# Mutating a minibinder against a Myxococcales cupin protein

The target is a cupin domain-containing protein from Myxococcales, and the sequence used here may cover just one domain of it.

Target sequence: MMTGLSFTIATELAAISDPRQARMLGDYAAHGGAMLGVIRIGVEGTNGFWERHDGGDELLVVVSGRMTMTLRPESGPDLPHDLGPGDALLIPRGVAHTARLHTPEVRLLFVTPREGNAAWTDHPEGKRRH

Starting minibinder, 85 residues: MKRVRGYSPELGMEIIVDEKEETVEFVNLPPWVTGAEKRYIGKGMSEYLVENGIIKSLPKYFRKSKLKVDPEEVAAKYDLEVEDI

The predicted pose of the binder on its target:
Amino acid sequence: MMTGLSFTIATELAAISDPRQARMLGDYAAHGGAMLGVIRIGVEGTNGFWERHDGGDELLVVVSGRMTMTLRPESGPDLPHDLGPGDALLIPRGVAHTARLHTPEVRLLFVTPREGNAAWTDHPEGKRRH
Amino acid sequence: MKRVRGYSPELGMEIIVDEKEETVEFVNLPPWVTGAEKRYIGKGMSEYLVENGIIKSLPKYFRKSKLKVDPEEVAAKYDLEVEDI
Repeated sequence: MMTGLSFTIATELAAISDPRQARMLGDYAAHGGAMLGVIRIGVEGTNGFWERHDGGDELLVVVSGRMTMTLRPESGPDLPHDLGPGDALLIPRGVAHTARLHTPEVRLLFVTPREGNAAWTDHPEGKRRH
Repeated sequence: MKRVRGYSPELGMEIIVDEKEETVEFVNLPPWVTGAEKRYIGKGMSEYLVENGIIKSLPKYFRKSKLKVDPEEVAAKYDLEVEDI
């Protein structure tokens, strides 16, 4: 799904009415493995940078702070996802994305493909990079 | 104008500084390279290129940055190729 999938973990848990069934939220796929980690990100080096992961999907979980993660498909409008503590976002393979932090720091758990990752600075005229 | 490609054997990563587009790109970026490290490398490489007359000015992203970098230290870790564009 090129639009991404964001959700609040607690809200999805609260929606479970039958404890014998899991609530399925989406599919995660990675080719060649993924790395699991935690990171503290700040405004410098995040705002104005774009990333893309050609090796698979990326899962982010916000532990603290607030940000907007904007996904930029190859065509069509930018798709913002507002994230705060307890929110998760699944970013599809190959979709460019950029974070704008609304707090000085955001702390994340991430699952990111091991290979195929790129980053670049925002174009000063707003042109799309492909 | 110039496009400069730097390859780091240590990281297996390429940095591309495009003078015309005023962009800096990282290719084959290891996941453990943080945003702070990207900023240090990108600014350091860009300053090196300006100081050595390869490009005329820093890419826009780095012009207002007060981050102190060592441009020669950064550039020494890359094999550089310069292309006219």

The site on the target includes strand residues Met35, Phe49 and Asn117 to Thr121, along with loop residues such as Glu44, His123 and Arg129. The binder meets it with its third strand, its first helix and several loops.

All structures and outcomes here come from computer prediction, and none from an assay. Every mutation is in the binder, and each mutant is compared with the parent, the best design up to that point. Mutations carry forward only when their mutant becomes the parent.

## The third strand and nearby loops

The mutant with glutamate 21 to lysine and tyrosine 61 to leucine is predicted to bind about as well as the parent. Lys21 gives up a hydrogen bond to target His123. Leu61 loses hydrogen bonds to the backbone of target Gly45 and Asn47 but still rests against target Phe49 and Thr121, so these polar contacts seem dispensable here.

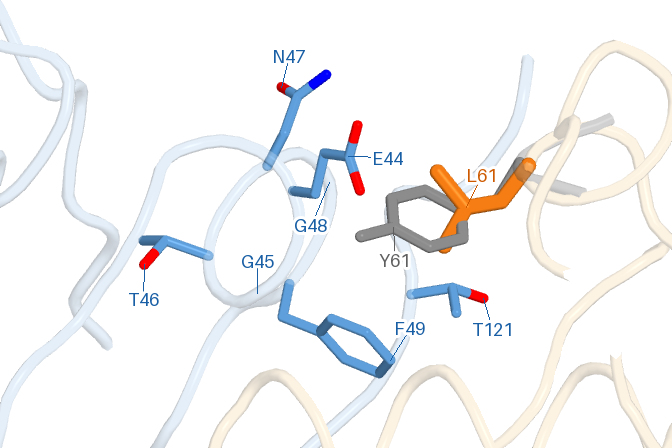
Tyrosine 61 to leucine, with the old side chain gray, the new one orange and target residues, including Phe49 and Thr121, blue. Here and below, any dashes link polar atoms that lie close in one sampled model; the description keeps to bonds found in a majority of the models.

With valine 24 to histidine and glutamate 25 to glutamine, predicted affinity drops sharply. His24 keeps the backbone hydrogen bonds to target Thr121, while neutral Gln25 stays on target Trp120 but loses the salt bridge to target Arg129. The missing charge, the replaced valine or both could be responsible.

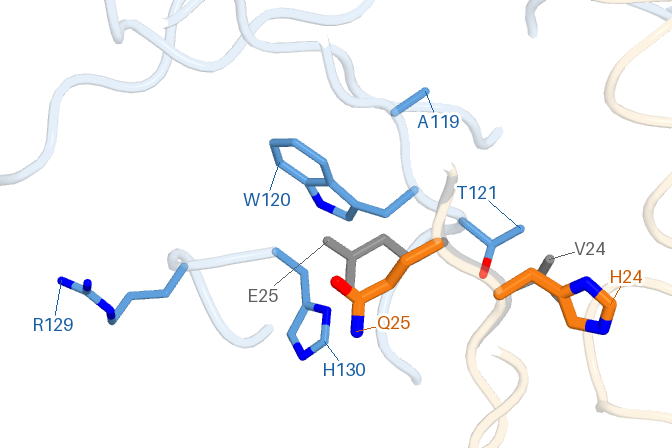
Valine 24 to histidine and glutamate 25 to glutamine, near target Trp120, Thr121 and Arg129.

Changing glutamate 21 to phenylalanine leaves modelled target engagement comparable to the parent's. The ring only grazes target His123 and Arg128, again suggesting that this parent can spare the hydrogen bond to that histidine.

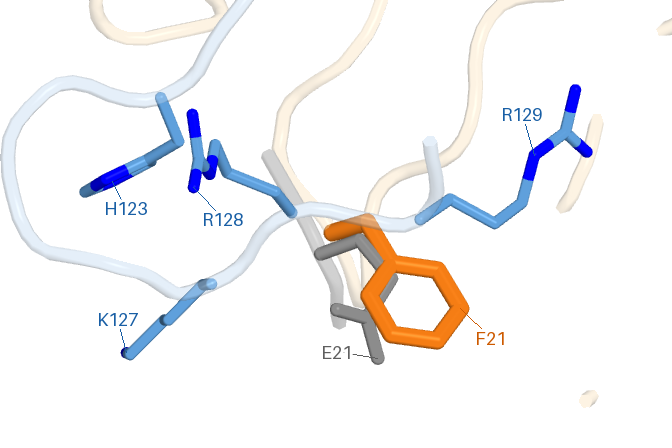
Glutamate 21 to phenylalanine, beside target His123 and Arg128.

Phenylalanine 26 to arginine with leucine 29 to lysine gives a far weaker predicted binder. In the parent, Phe26 lies against target Phe49 and Ala119, and Leu29 against target Asn117. The mutant cannot be placed reliably on the target. Charged side chains probably suit these hydrophobic positions poorly, though their effects cannot be separated.

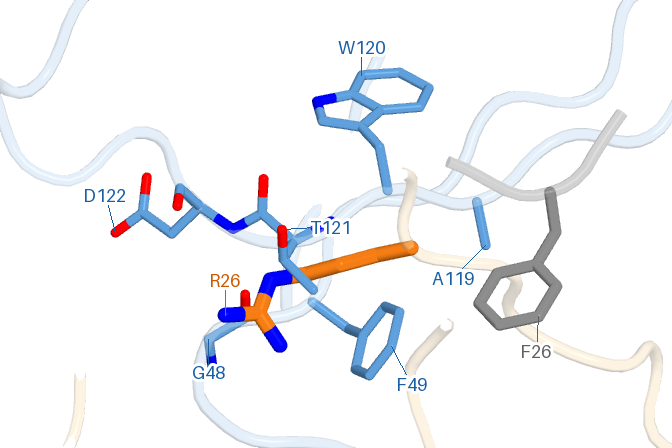
Phenylalanine 26 to arginine, overlaid on the parent's pose near target Phe49 and Ala119.

## Helix and strand around target Phe49

For glycine 35 to phenylalanine with lysine 38 to methionine, predicted affinity stays about the same. Phe35 adds contacts that include target Ile41, Thr46 and Phe49. Met38 remains against target Phe49 and Ala119 but cannot form lysine's salt bridge to target Glu51. Gain and loss may cancel, or both may matter little.

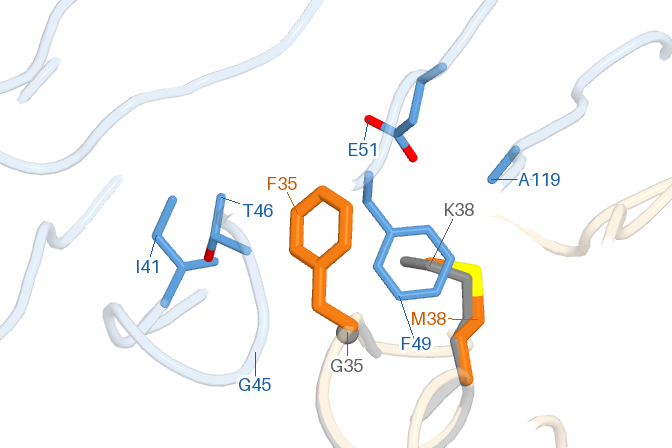
Glycine 35 to phenylalanine and lysine 38 to methionine, near target Ile41, Phe49 and Glu51.

Mutating phenylalanine 26 to threonine greatly reduces computed engagement, and no dependable binding arrangement emerges. Small and partly polar, threonine presumably cannot cover target Phe49 and Ala119 as the aromatic ring does.

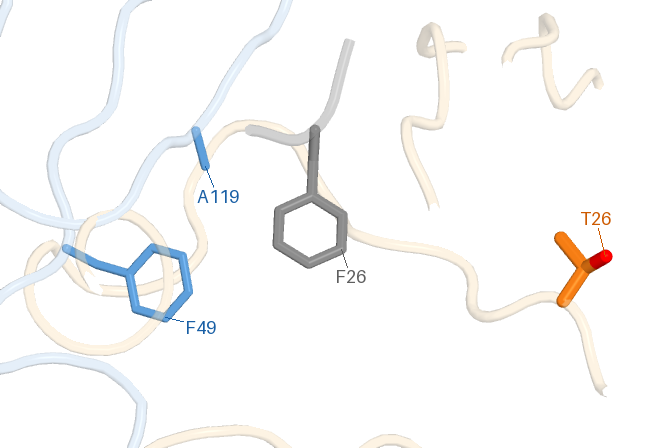
Phenylalanine 26 to threonine, overlaid on the parent's pose with target Phe49 and Ala119.

The valine 24 to glutamine mutant is expected to bind far more weakly than the parent. Its position on the target is uncertain. Val24 bonds to target Thr121 through its backbone, which glutamine could also do, so the contacts do not explain the loss.

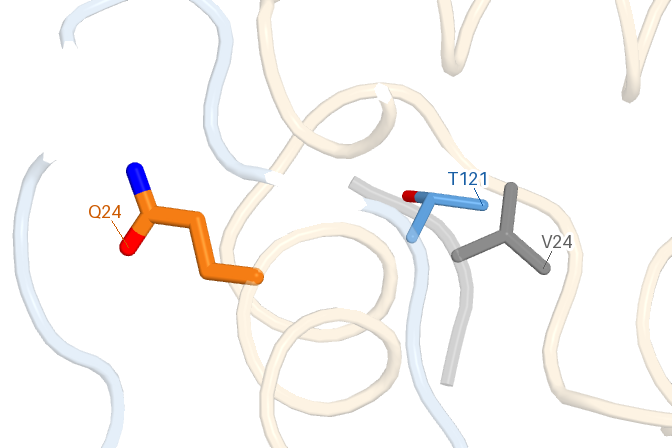
Valine 24 to glutamine, overlaid on the parent's pose beside target Thr121.

With lysine 38 to leucine and arginine 39 to glutamine, predicted affinity goes up, and this mutant becomes the parent. The helix gives up its salt bridges to target Glu51 and Glu44, leaving Leu38 against target Phe49 and Gln39 against target Gly45. Leucine may suit the aromatic surface better than a charged residue, and exposed salt bridges often contribute little, but neither mutation can be credited alone.

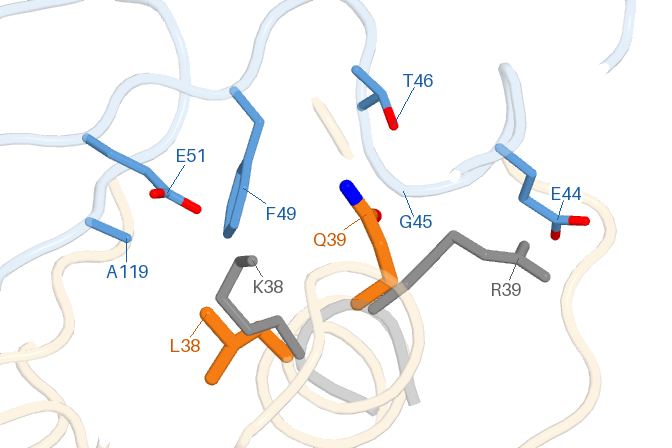
Lysine 38 to leucine and arginine 39 to glutamine, near target Glu44, Gly45, Phe49 and Glu51.

## The paired strands and the following loop

Combining valine 24 to leucine with phenylalanine 26 to tyrosine reduces modelled engagement. Both positions keep their contacts, but elsewhere binder Glu21 loses a salt bridge to target Lys127, and binder Glu22 and Pro31 slip off target Pro124 and Arg114, respectively. The binder may sit a little differently.

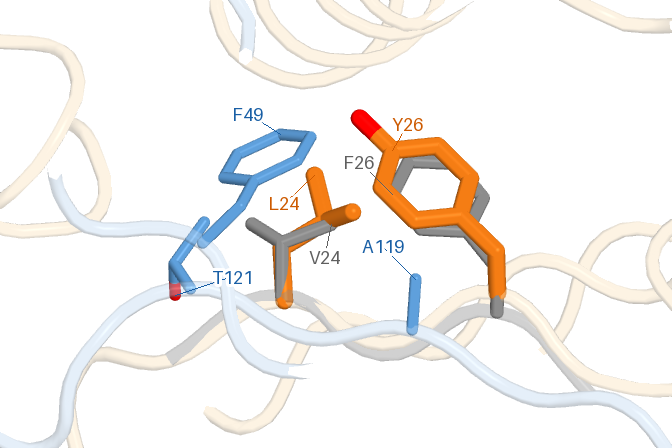
Valine 24 to leucine and phenylalanine 26 to tyrosine, with target Phe49, Ala119 and Thr121.

Glutamate 25 to tyrosine with proline 31 to methionine makes a much weaker predicted binder than the parent. No trustworthy complex is obtained. Tyrosine lacks the charge that pairs with target Arg129, and removing proline may loosen the loop that touches target Met35 and Arg114. Either could contribute.

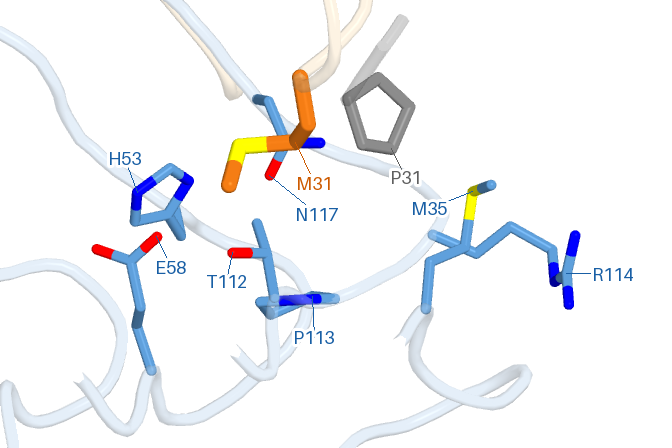
Proline 31 to methionine, overlaid on the parent's pose near target Met35 and Arg114.

For phenylalanine 26 to tyrosine alone, predicted affinity is essentially unchanged. The ring still covers target Phe49 and Ala119, and the backbone hydrogen bond to that alanine persists. Since the added hydroxyl is tolerated, the earlier loss with Leu24 and Tyr26 points to the leucine, alone or in combination.

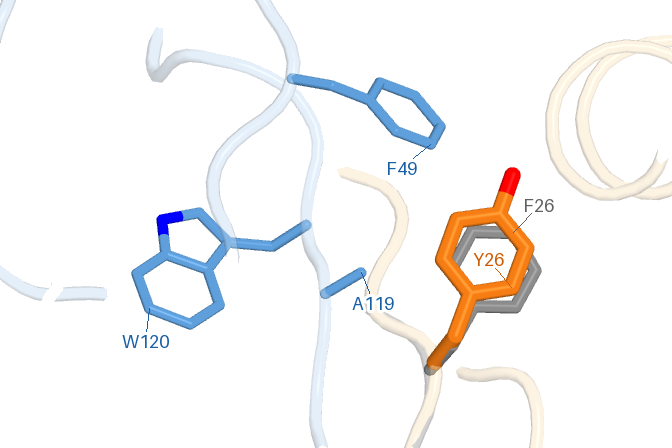
Phenylalanine 26 to tyrosine, beside target Phe49, Ala119 and Trp120.

Changing leucine 29 to valine improves computed engagement, and this mutant is the new parent. Like leucine, valine hydrogen-bonds through its backbone to target Asn117 and nestles against target Asn117 and Ala118. The unchanged contacts offer no explanation, although a beta-branched side chain may favor the extended backbone that suits such pairing.

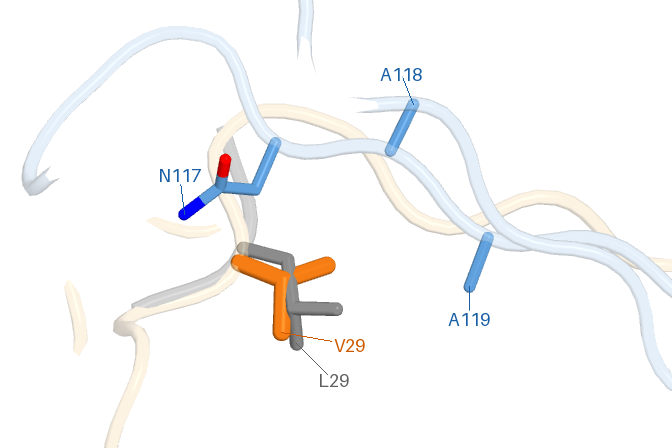
Leucine 29 to valine, beside target Asn117 and Ala118.

The phenylalanine 26 to leucine mutant, set against this parent, is a far weaker predicted binder. Leucine still touches target Phe49 and keeps the backbone bond to target Ala119, but no longer packs against the alanine. Together with the threonine and tyrosine results, this suggests that the position needs a broad aromatic ring, with hydrophobicity alone being insufficient.

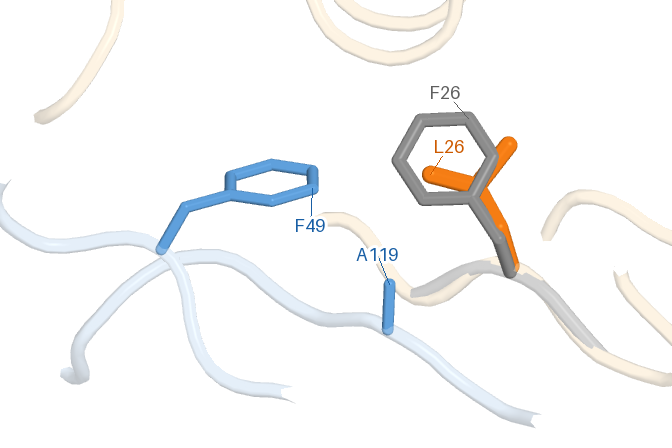
Phenylalanine 26 to leucine, with target Phe49 and Ala119.

## The third strand and the target's C-terminal stretch

With glutamate 21 to leucine, predicted affinity goes down. In this parent, Glu21 has a hydrogen bond to target His123 and a salt bridge to target Lys127, whereas leucine merely leans on the histidine. The starting design lacks that salt bridge, which may be why it tolerates lysine and phenylalanine here.

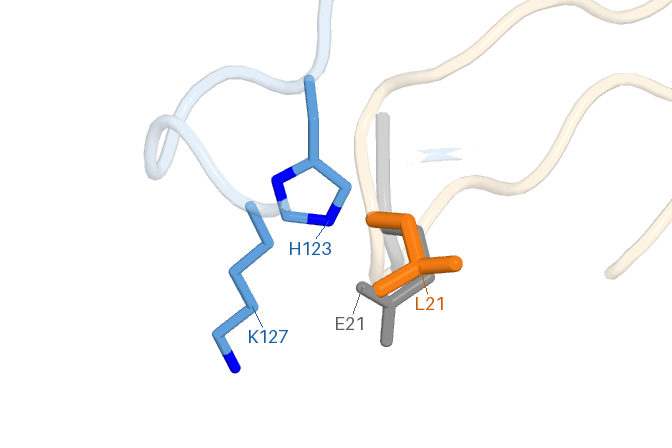
Glutamate 21 to leucine, near target His123 and Lys127.

Mutating glutamate 25 to aspartate improves modelled engagement, and the mutant takes over as parent. Asp25 retains the contact with target Trp120 and the salt bridge to target Arg129, and adds a hydrogen bond to target His130. Binder Thr23 now also touches target Arg129. The shorter side chain plausibly draws the target's tail closer while preserving the charge pair.

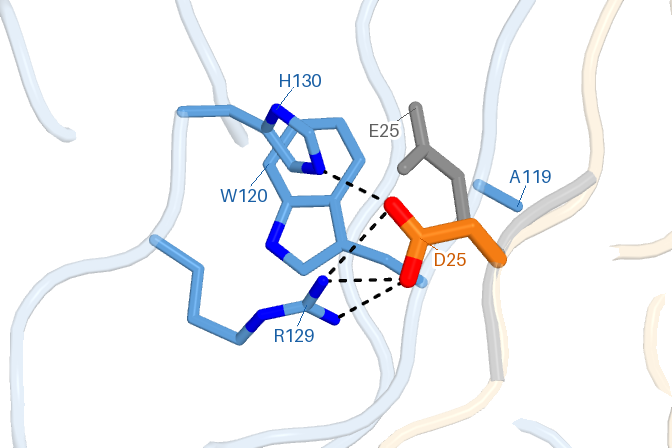
Glutamate 25 to aspartate, with target Trp120, Arg129 and His130.

The valine 27 to isoleucine mutant is predicted to be equivalent to the parent. Either residue only brushes target Asn117, so the extra carbon appears to find nothing useful to contact.

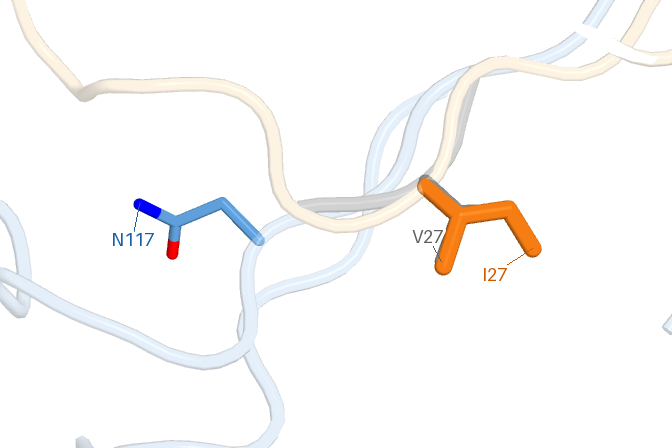
Valine 27 to isoleucine, near target Asn117.

For glutamate 22 to aspartate, predicted affinity holds steady. Both acids rest against target Pro124, a contact that seems insensitive to this small change in length.

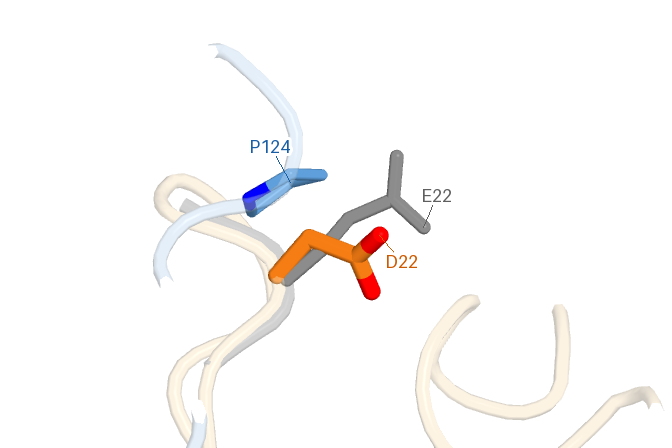
Glutamate 22 to aspartate, beside target Pro124.

Changing valine 24 to serine sharply reduces computed engagement. The backbone bonds to target Thr121 survive, and binder Thr23 gains a hydrogen bond to target Arg129. However, binder Glu22, Thr23 and Val29 lose their packing against target Pro124, His123 and Asn117, respectively. Valine may keep the strand in shape by being both hydrophobic and beta-branched, a combination that serine, glutamine, histidine and leucine all lack.

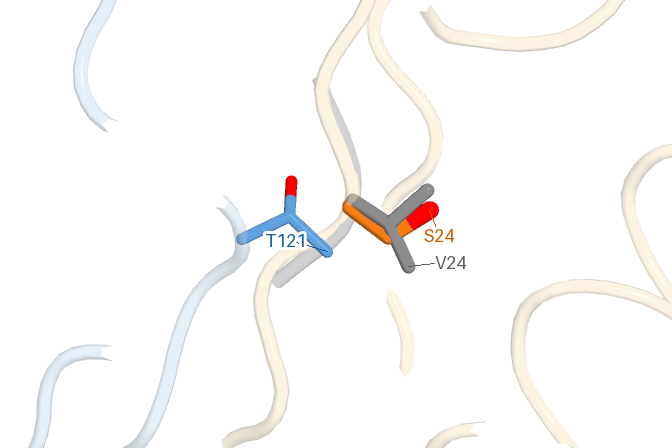
Valine 24 to serine, beside target Thr121.

## The whole interface

The best design carries lysine 38 to leucine, arginine 39 to glutamine, leucine 29 to valine and glutamate 25 to aspartate. It is predicted to bind far better than the starting design, and its interface is modelled with confidence.

Final sequence: MKRVRGYSPELGMEIIVDEKEETVDFVNVPPWVTGAELQYIGKGMSEYLVENGIIKSLPKYFRKSKLKVDPEEVAAKYDLEVEDI

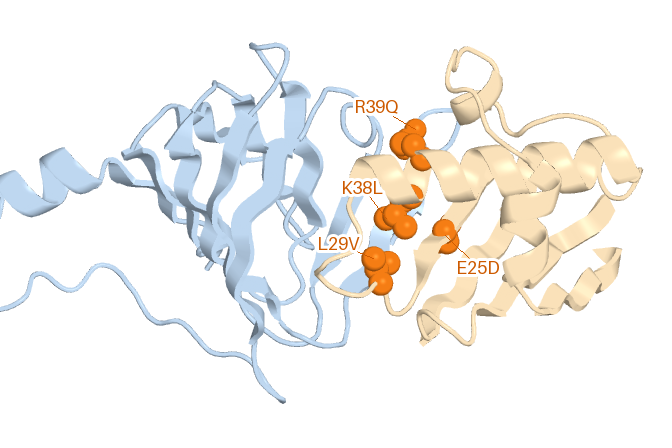
The final complex, with the target pale blue, the binder pale orange and side chains that differ from the start as orange spheres.

The predictions favor a binder whose backbone pairs with target Thr121, Ala119 and Asn117 through positions 24, 26, 28 and 29. Along that stretch they prefer valine at 24 and 29, phenylalanine or tyrosine at 26 to cover target Phe49 and Ala119, and aspartate at 25 to meet target Arg129 and His130. On the helix they favor the uncharged pair Leu38 and Gln39, and in designs carrying that pair, glutamate over leucine at 21.

Binder positions 22 and 27 accept conservative changes without predicted gain. The changes to avoid are polar or larger residues at 24 and non-aromatic ones at 26. Removing the acid at 25 or the proline at 31, or placing a charge at 29, also looks risky, although that evidence comes only from double mutants.